User: What surface does this minibinder cover on its target, a DUF4286 domain-containing protein from Legionellales?

Target: MVIYEVNLTIDPEIFVQFQAWLKKHVAEIIQFPGFMQACILKQEKETKSAKEKLTVQYQLDNGDSLSRYLSELAPQMREDGIHLFQTKFSADRRIFEVQEIISK

Starting binder: NEYELTSEDYAWAKRVFDRIRAEAKKSPERARKVKEFLPSLYQRAKKAKDFKEAFELAKEAARKSEFFAGKSDDELRKIAVLLLLITR

A model of the two together, with the target as the first chain:
Amino acid sequence: MVIYEVNLTIDPEIFVQFQAWLKKHVAEIIQFPGFMQACILKQEKETKSAKEKLTVQYQLDNGDSLSRYLSELAPQMREDGIHLFQTKFSADRRIFEVQEIISK
Amino acid sequence: NEYELTSEDYAWAKRVFDRIRAEAKKSPERARKVKEFLPSLYQRAKKAKDFKEAFELAKEAARKSEFFAGKSDDELRKIAVLLLLITR
């Protein structure tokens, strides 16, 4: 199991539009084979420095499914965001291999 | 700076890629050609250090592939900027 994490820094003037779009965008992405679910997380602002921060964590069955998404669909999905919001947001991406799931 | 695009340029560059992807729906042969072109292009763009390298990649693609054939240097510049942004 793999977590694909997208950390978004978003200009405040587009944040409401961006959030509404992001929900639909994520819903489209998780239709790709191997995606199980996604969480959209909002980070609290530390100060008035003013950029909004969201994190999307996609859960996938394995690394091969993620590799296929990254080669086949990810550039197209990134085009959509850039087309609508240009340079008013940025993304930092990380990949985690799940080692343990510990339940109560 | 000199390789920033207007909103209209982003829309235009996106349409170039949309048209290539639409080719994949026309036949199995077209789908195969698109699958040979786009993933390879993206992987090479990911390795490009800067605009100059991305622009050289776009020009090479125009010489070797029908999908960028006939595009001017200015058009290929716009494609290269989008390639950098979507592969980072």

Reply: The surface in question is a helical stretch from target S71 to H83, plus Q86 in a loop and R93 in a strand. It mixes acidic E72, E79 and D80 with nonpolar P75 and I82. All structures and binding effects here are computed from modelled interfaces, not measured. The 88-residue starting binder has no reliable placement on the target.

User: Is K14Y, in binder helix 1, expected to increase affinity?

Reply: No; a decrease is expected. Neither version docks convincingly, so contacts cannot explain it. The starting design remains the reference, the best so far, on which each candidate is built.

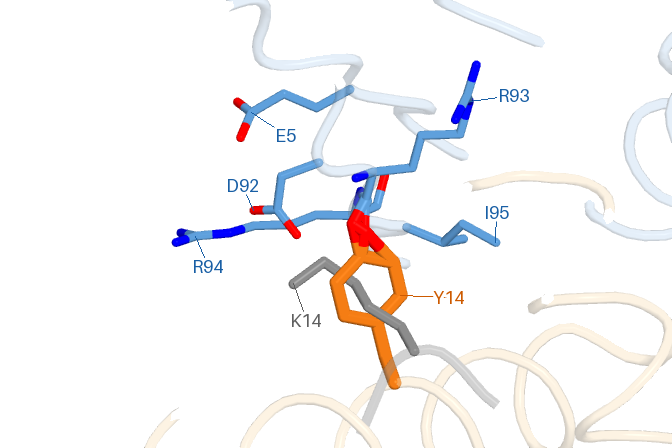
K14Y near target E5 and D92 to I95, with the old binder laid onto the new pose, the old side chain gray, the new orange and target residues blue. Here and below, any dashes link polar atoms that lie close in one sampled model; the discussion ignores those that don't recur across predictions.

User: Quick check on A11L, in the same helix: gain, loss, or wash?

Reply: A predicted loss. Leucine adds nonpolar bulk, but there is still no dependable pose to interpret.

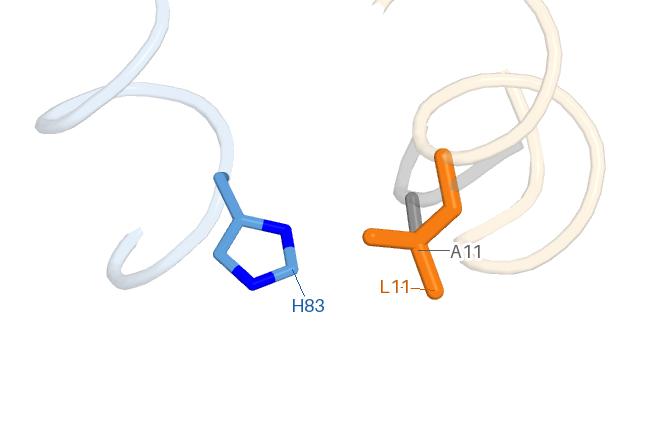
A11L near target H83.

User: Say we put Y42W into binder helix 2. Gain, loss, or no real change?

Reply: A large predicted gain. The binder now settles into a definite pose, with W42 against target E72, P75 and Q76. Tryptophan's broader ring probably covers the proline and its neighbours better than tyrosine can. This candidate becomes the reference.

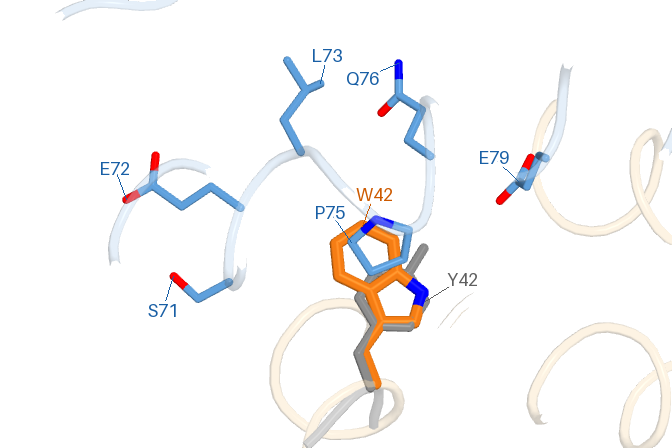
Y42W with target E72, P75 and Q76.

User: True or false: D18N in helix 1, with I86M in helix 4, strengthens binding.

Reply: False; predicted binding is much weaker. Binder D18 lies near the like-charged target E79, so neutralising it looks helpful. But binder I86 rests on target P75, R78 and E79, with a backbone hydrogen bond to R78, and flexible methionine may fit there poorly. The pose becomes uncertain, and neither change can be blamed alone.

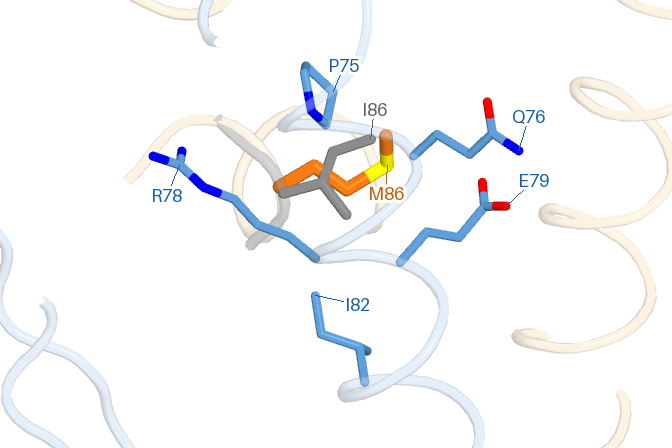
I86M with target P75, R78 and E79.

User: Is R21Y, in helix 1, expected to raise affinity?

Reply: No; a large decrease is expected. Binder R21 touches target Q76 and forms a salt bridge with E79. Tyrosine cannot supply that positive charge, which may be why the candidate has no clear placement.

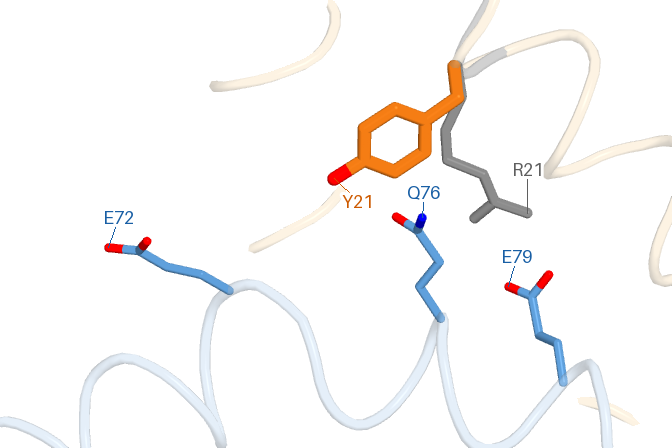
R21Y laid onto the earlier pose, near target E72, Q76 and E79.

User: W42Y together with I86W: gain, loss, or wash?

Reply: A large predicted loss, with no settled pose. Both binder positions touch target P75 in the reference. Shrinking one and enlarging the other plausibly spoils the fit around it, though their effects are not separated here.

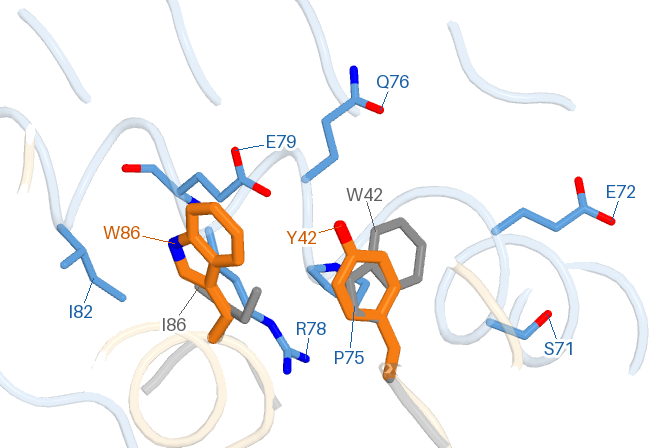
I86W and W42Y laid onto the earlier pose, around target E72, P75 and E79.

User: Suppose the binder gets E4K, in its opening loop. What happens to binding?

Reply: No real change is predicted. Neither residue keeps a steady contact with the target, so the charge reversal is probably too remote to matter. The reference keeps E4.

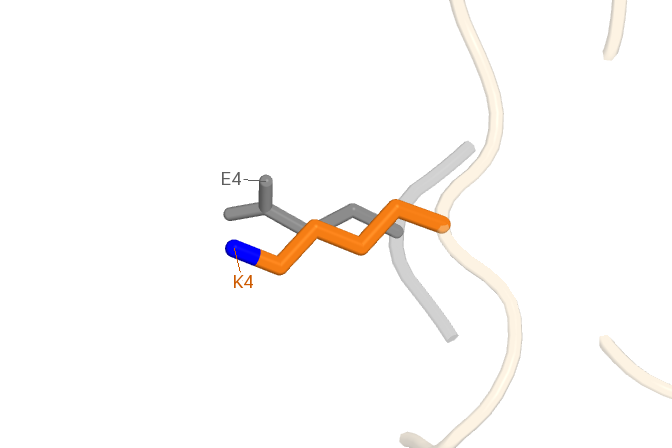
E4K, with no target residue close enough to draw.

User: True or false: R44K in helix 2, with A61V in helix 3, strengthens binding.

Reply: True, predicted binding improves. Neither position consistently touches the target before or after, so contacts do not explain the gain. An effect on the binder's own helix packing is possible. Both changes join Y42W in the reference.

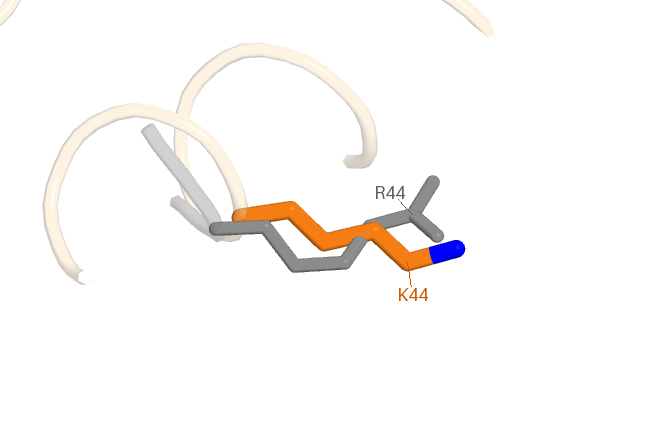
R44K, with no target residue close enough to draw.

User: Is I86V expected to increase affinity?

Reply: No; a large decrease is expected. Valine keeps the contacts with target P75, R78 and E79, including the backbone hydrogen bond. However, the pose shifts, parting binder W42 from target Q76 and binder L82 from target I82. Losing one carbon seems to reseat the binder at a cost elsewhere, so I86 stays.

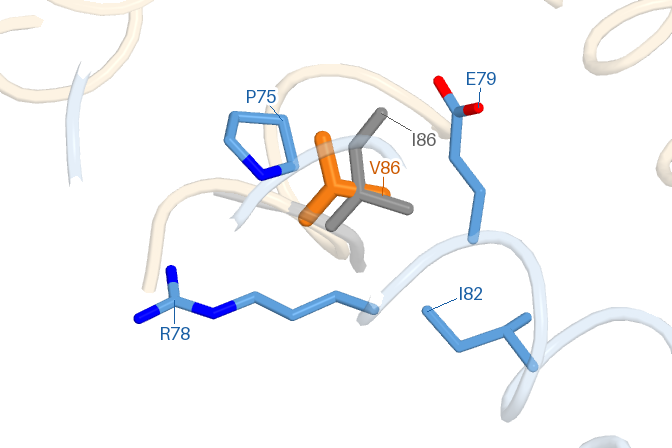
I86V with target P75, R78, E79 and I82.

User: Quick check on Y10F and F17I in helix 1, plus I86W: gain, loss, or wash?

Reply: A large predicted loss, without a reliable pose. In the reference, binder Y10 lies against target I82 and Q86, and binder F17 against E79. The candidate removes a hydroxyl and an aromatic ring while adding bulk near target P75, and any of these could hurt.

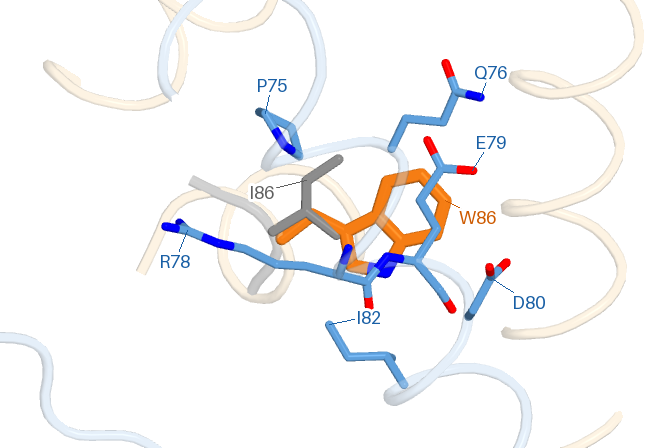
I86W laid onto the earlier pose, near target P75, R78 and E79.

User: Say we introduce K14S and F17N. Gain, loss, or no real change?

Reply: A large predicted loss. Binder K14 lies along target E79, D80 and H83, forming a salt bridge with D80. Serine lacks its reach and charge, while asparagine lacks the broad face that F17 offers E79. Either could explain why the docking becomes uncertain.

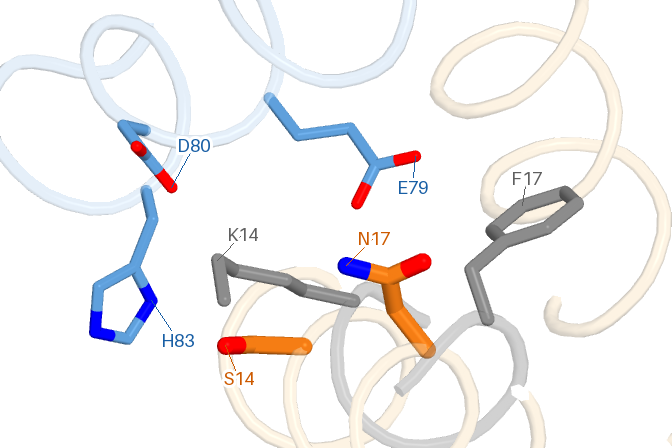
K14S and F17N laid onto the earlier pose, near target E79, D80 and H83.

User: True or false: W42I, with T87Y in helix 4, strengthens binding.

Reply: False; modelled binding is far weaker, with no clear pose. In this reference, binder W42 spans target S71, E72, P75 and Q76, whereas binder T87 only grazes R78. Losing the large ring is the likelier cause, but the added tyrosine may contribute.

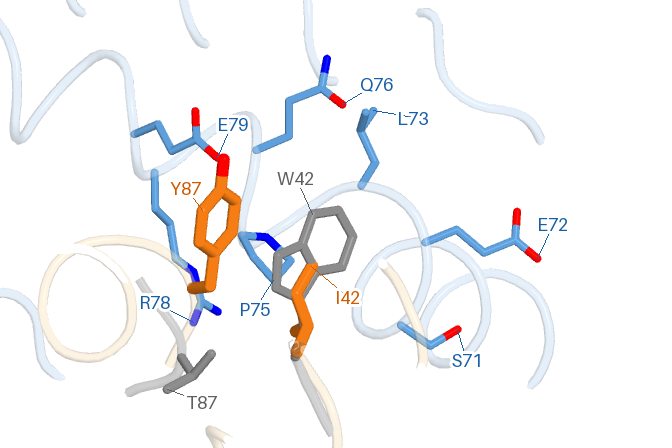
W42I and T87Y laid onto the earlier pose, near target E72, P75, Q76 and R78.

User: Are Y10N and I86A together expected to increase affinity?

Reply: No; a steep drop is expected. Both side chains shrink, probably leaving less to cover target I82 and Q86 at one spot and P75 at the other. No dependable pose remains.

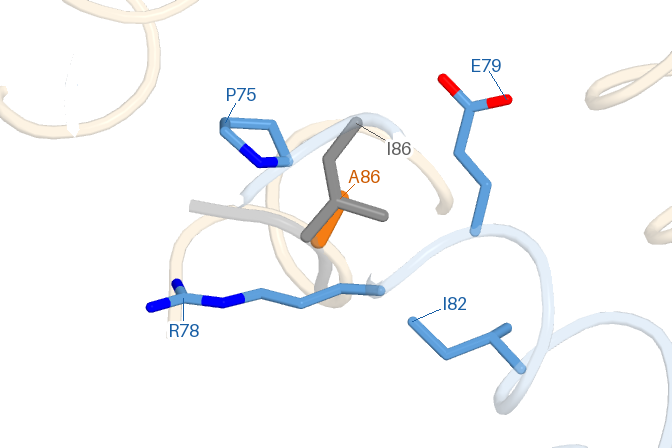
I86A laid onto the earlier pose, near target P75, R78 and E79.

User: R21L, with L82V and L85I in helix 4: gain, loss, or wash?

Reply: A large predicted loss, and the placement becomes unclear. R21L removes a charge that pairs with target E79. Binder L82 and L85 both touch target I82, and replacements that branch nearer the backbone may fit it less well. Their shares of the loss are unknown.

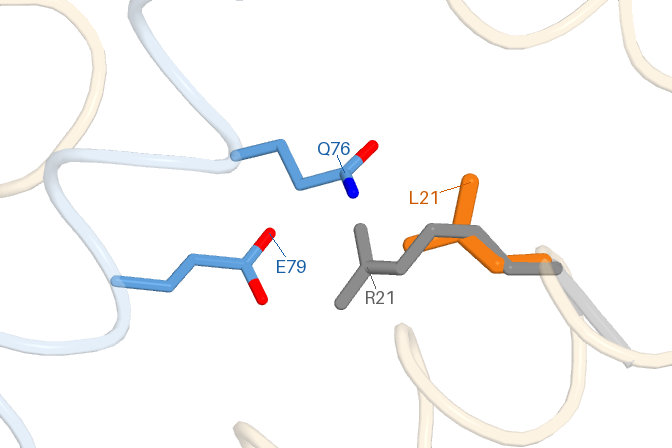
R21L laid onto the earlier pose, near target Q76 and E79.

User: Say we make W42Y alone. Gain, loss, or no real change?

Reply: A large predicted loss. With tyrosine replacing the ring that covers target S71, E72, P75 and Q76, the binder no longer docks convincingly. This isolates tryptophan's importance, even with K44 and V61 present.

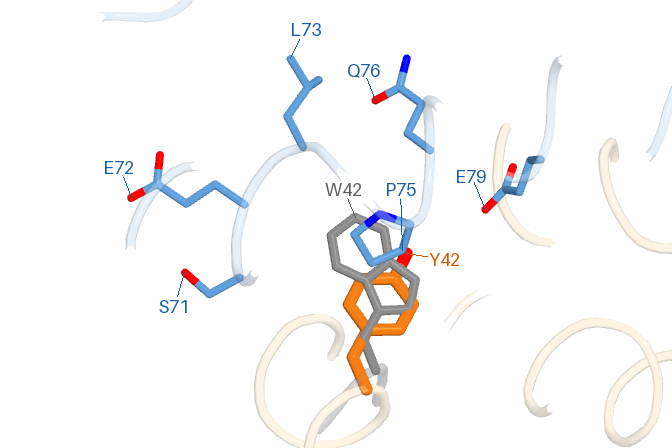
W42Y with target S71, E72, P75 and Q76.

User: True or false: I86K strengthens binding.

Reply: False; predicted binding falls sharply, and the pose is unresolved. Lysine might seem suited to target E79, but binder I86 also touches nonpolar P75 and positive R78. That spot appears to prefer a compact, branched, uncharged side chain.

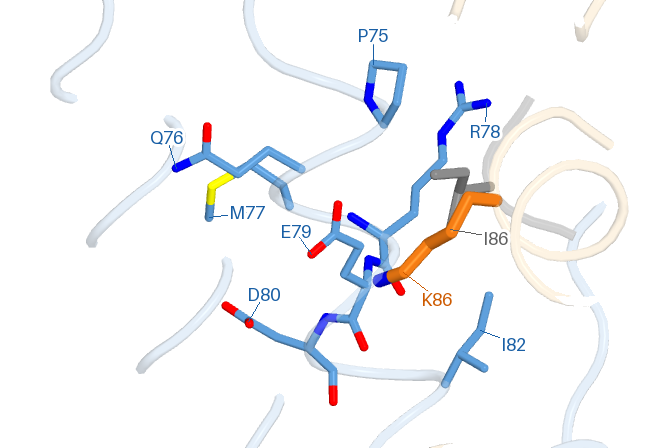
I86K laid onto the earlier pose, near target P75, R78 and E79.

User: Is the combination of K14E, D18N and R21T expected to increase affinity?

Reply: No; a large decrease is expected, with no settled placement. The binder gives up both positive partners for target E79 and D80, and position 14 turns negative, probably repelling them. Any relief from D18N is not enough.

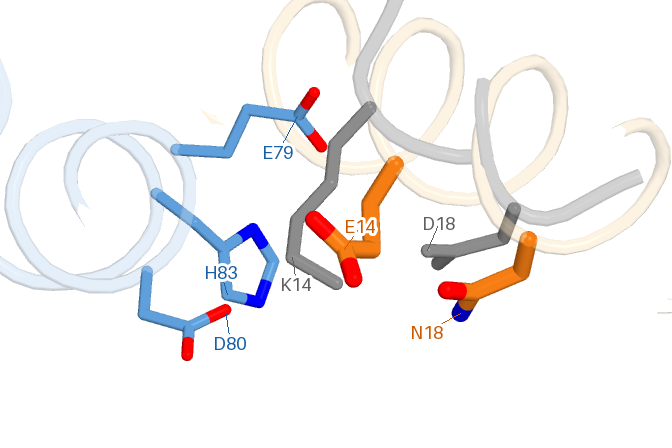
K14E and D18N laid onto the earlier pose, near target E79, D80 and H83.

User: Quick check on binder L82F: gain, loss, or wash?

Reply: A predicted gain. Leucine touches target I82, whereas phenylalanine lies against E79, and helix 1 changes its contacts too. Binder S7 gains a hydrogen bond to target Q86, while binder Y10 leaves Q86, meets H83 and hydrogen-bonds to the E79 backbone. Binder K14 and F17 lose their packing against D80 and E79, respectively. The benefit may come from this wider rearrangement, and F82 enters the reference.

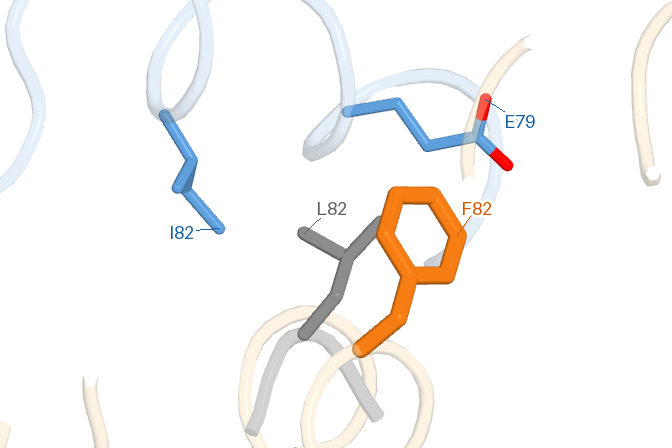
L82F with target E79 and I82.

User: Say we combine Y3E in the opening loop, S7P in helix 1, and I86V. Gain, loss, or no real change?

Reply: A predicted gain, and all three are kept. Binder position 3 has no lasting target contact either way. P7 trades serine's hydrogen bond for packing against target Q86, and V86 touches target P75 and E79 just as I86 does in the reference. Valine alone is predicted to hurt in the earlier background, so F82 or the accompanying changes may accommodate it. No single change can take the credit.

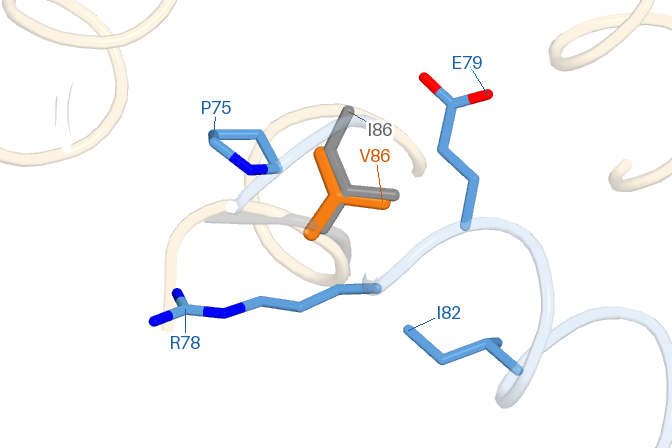
I86V with target P75, R78, E79 and I82.

User: Which design comes out best, and what does this target want from a binder?

Reply: The best carries Y3E, S7P, Y42W, R44K, A61V, L82F and I86V. It has a confidently modelled interface and far better predicted binding than the start.

Final binder: NEEELTPEDYAWAKRVFDRIRAEAKKSPERARKVKEFLPSLWQKAKKAKDFKEAFELAKEVARKSEFFAGKSDDELRKIAVFLLLVTR

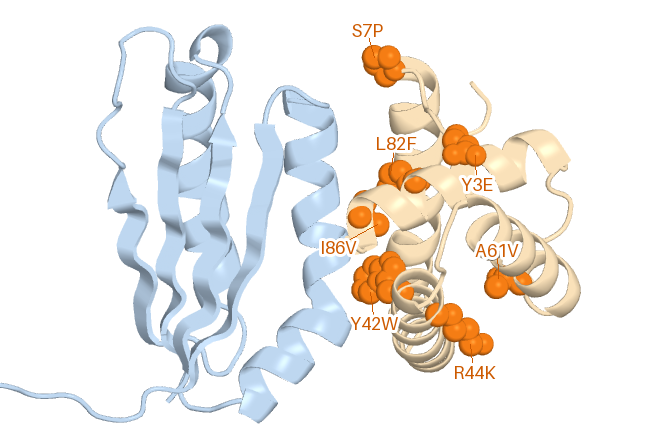
The final complex, with the target pale blue, the binder pale orange and side chains that differ from the start as orange spheres.

The predictions favor tryptophan at binder position 42, over target E72, P75 and Q76. They favor long, positive side chains at 14 and 21, where both form salt bridges with target E79 and K14 also pairs with D80. Phenylalanine suits binder position 82, against E79. Position 86 suits a branched nonpolar residue over P75 and E79: isoleucine, or valine in the final background.

Around these, binder Y10 meets target I82, H83 and the E79 backbone, binder P7 meets Q86, and binder R88 makes a backbone hydrogen bond with R93, though none is tested alone. Binder D18 still sits near target E79, and the value of neutralising it remains open.

The predictions argue against shrinking W42, removing the positive charges facing E79 and D80, or putting lysine at 86. Less certainly, since those changes come with others, they also disfavor alanine, methionine or tryptophan at 86.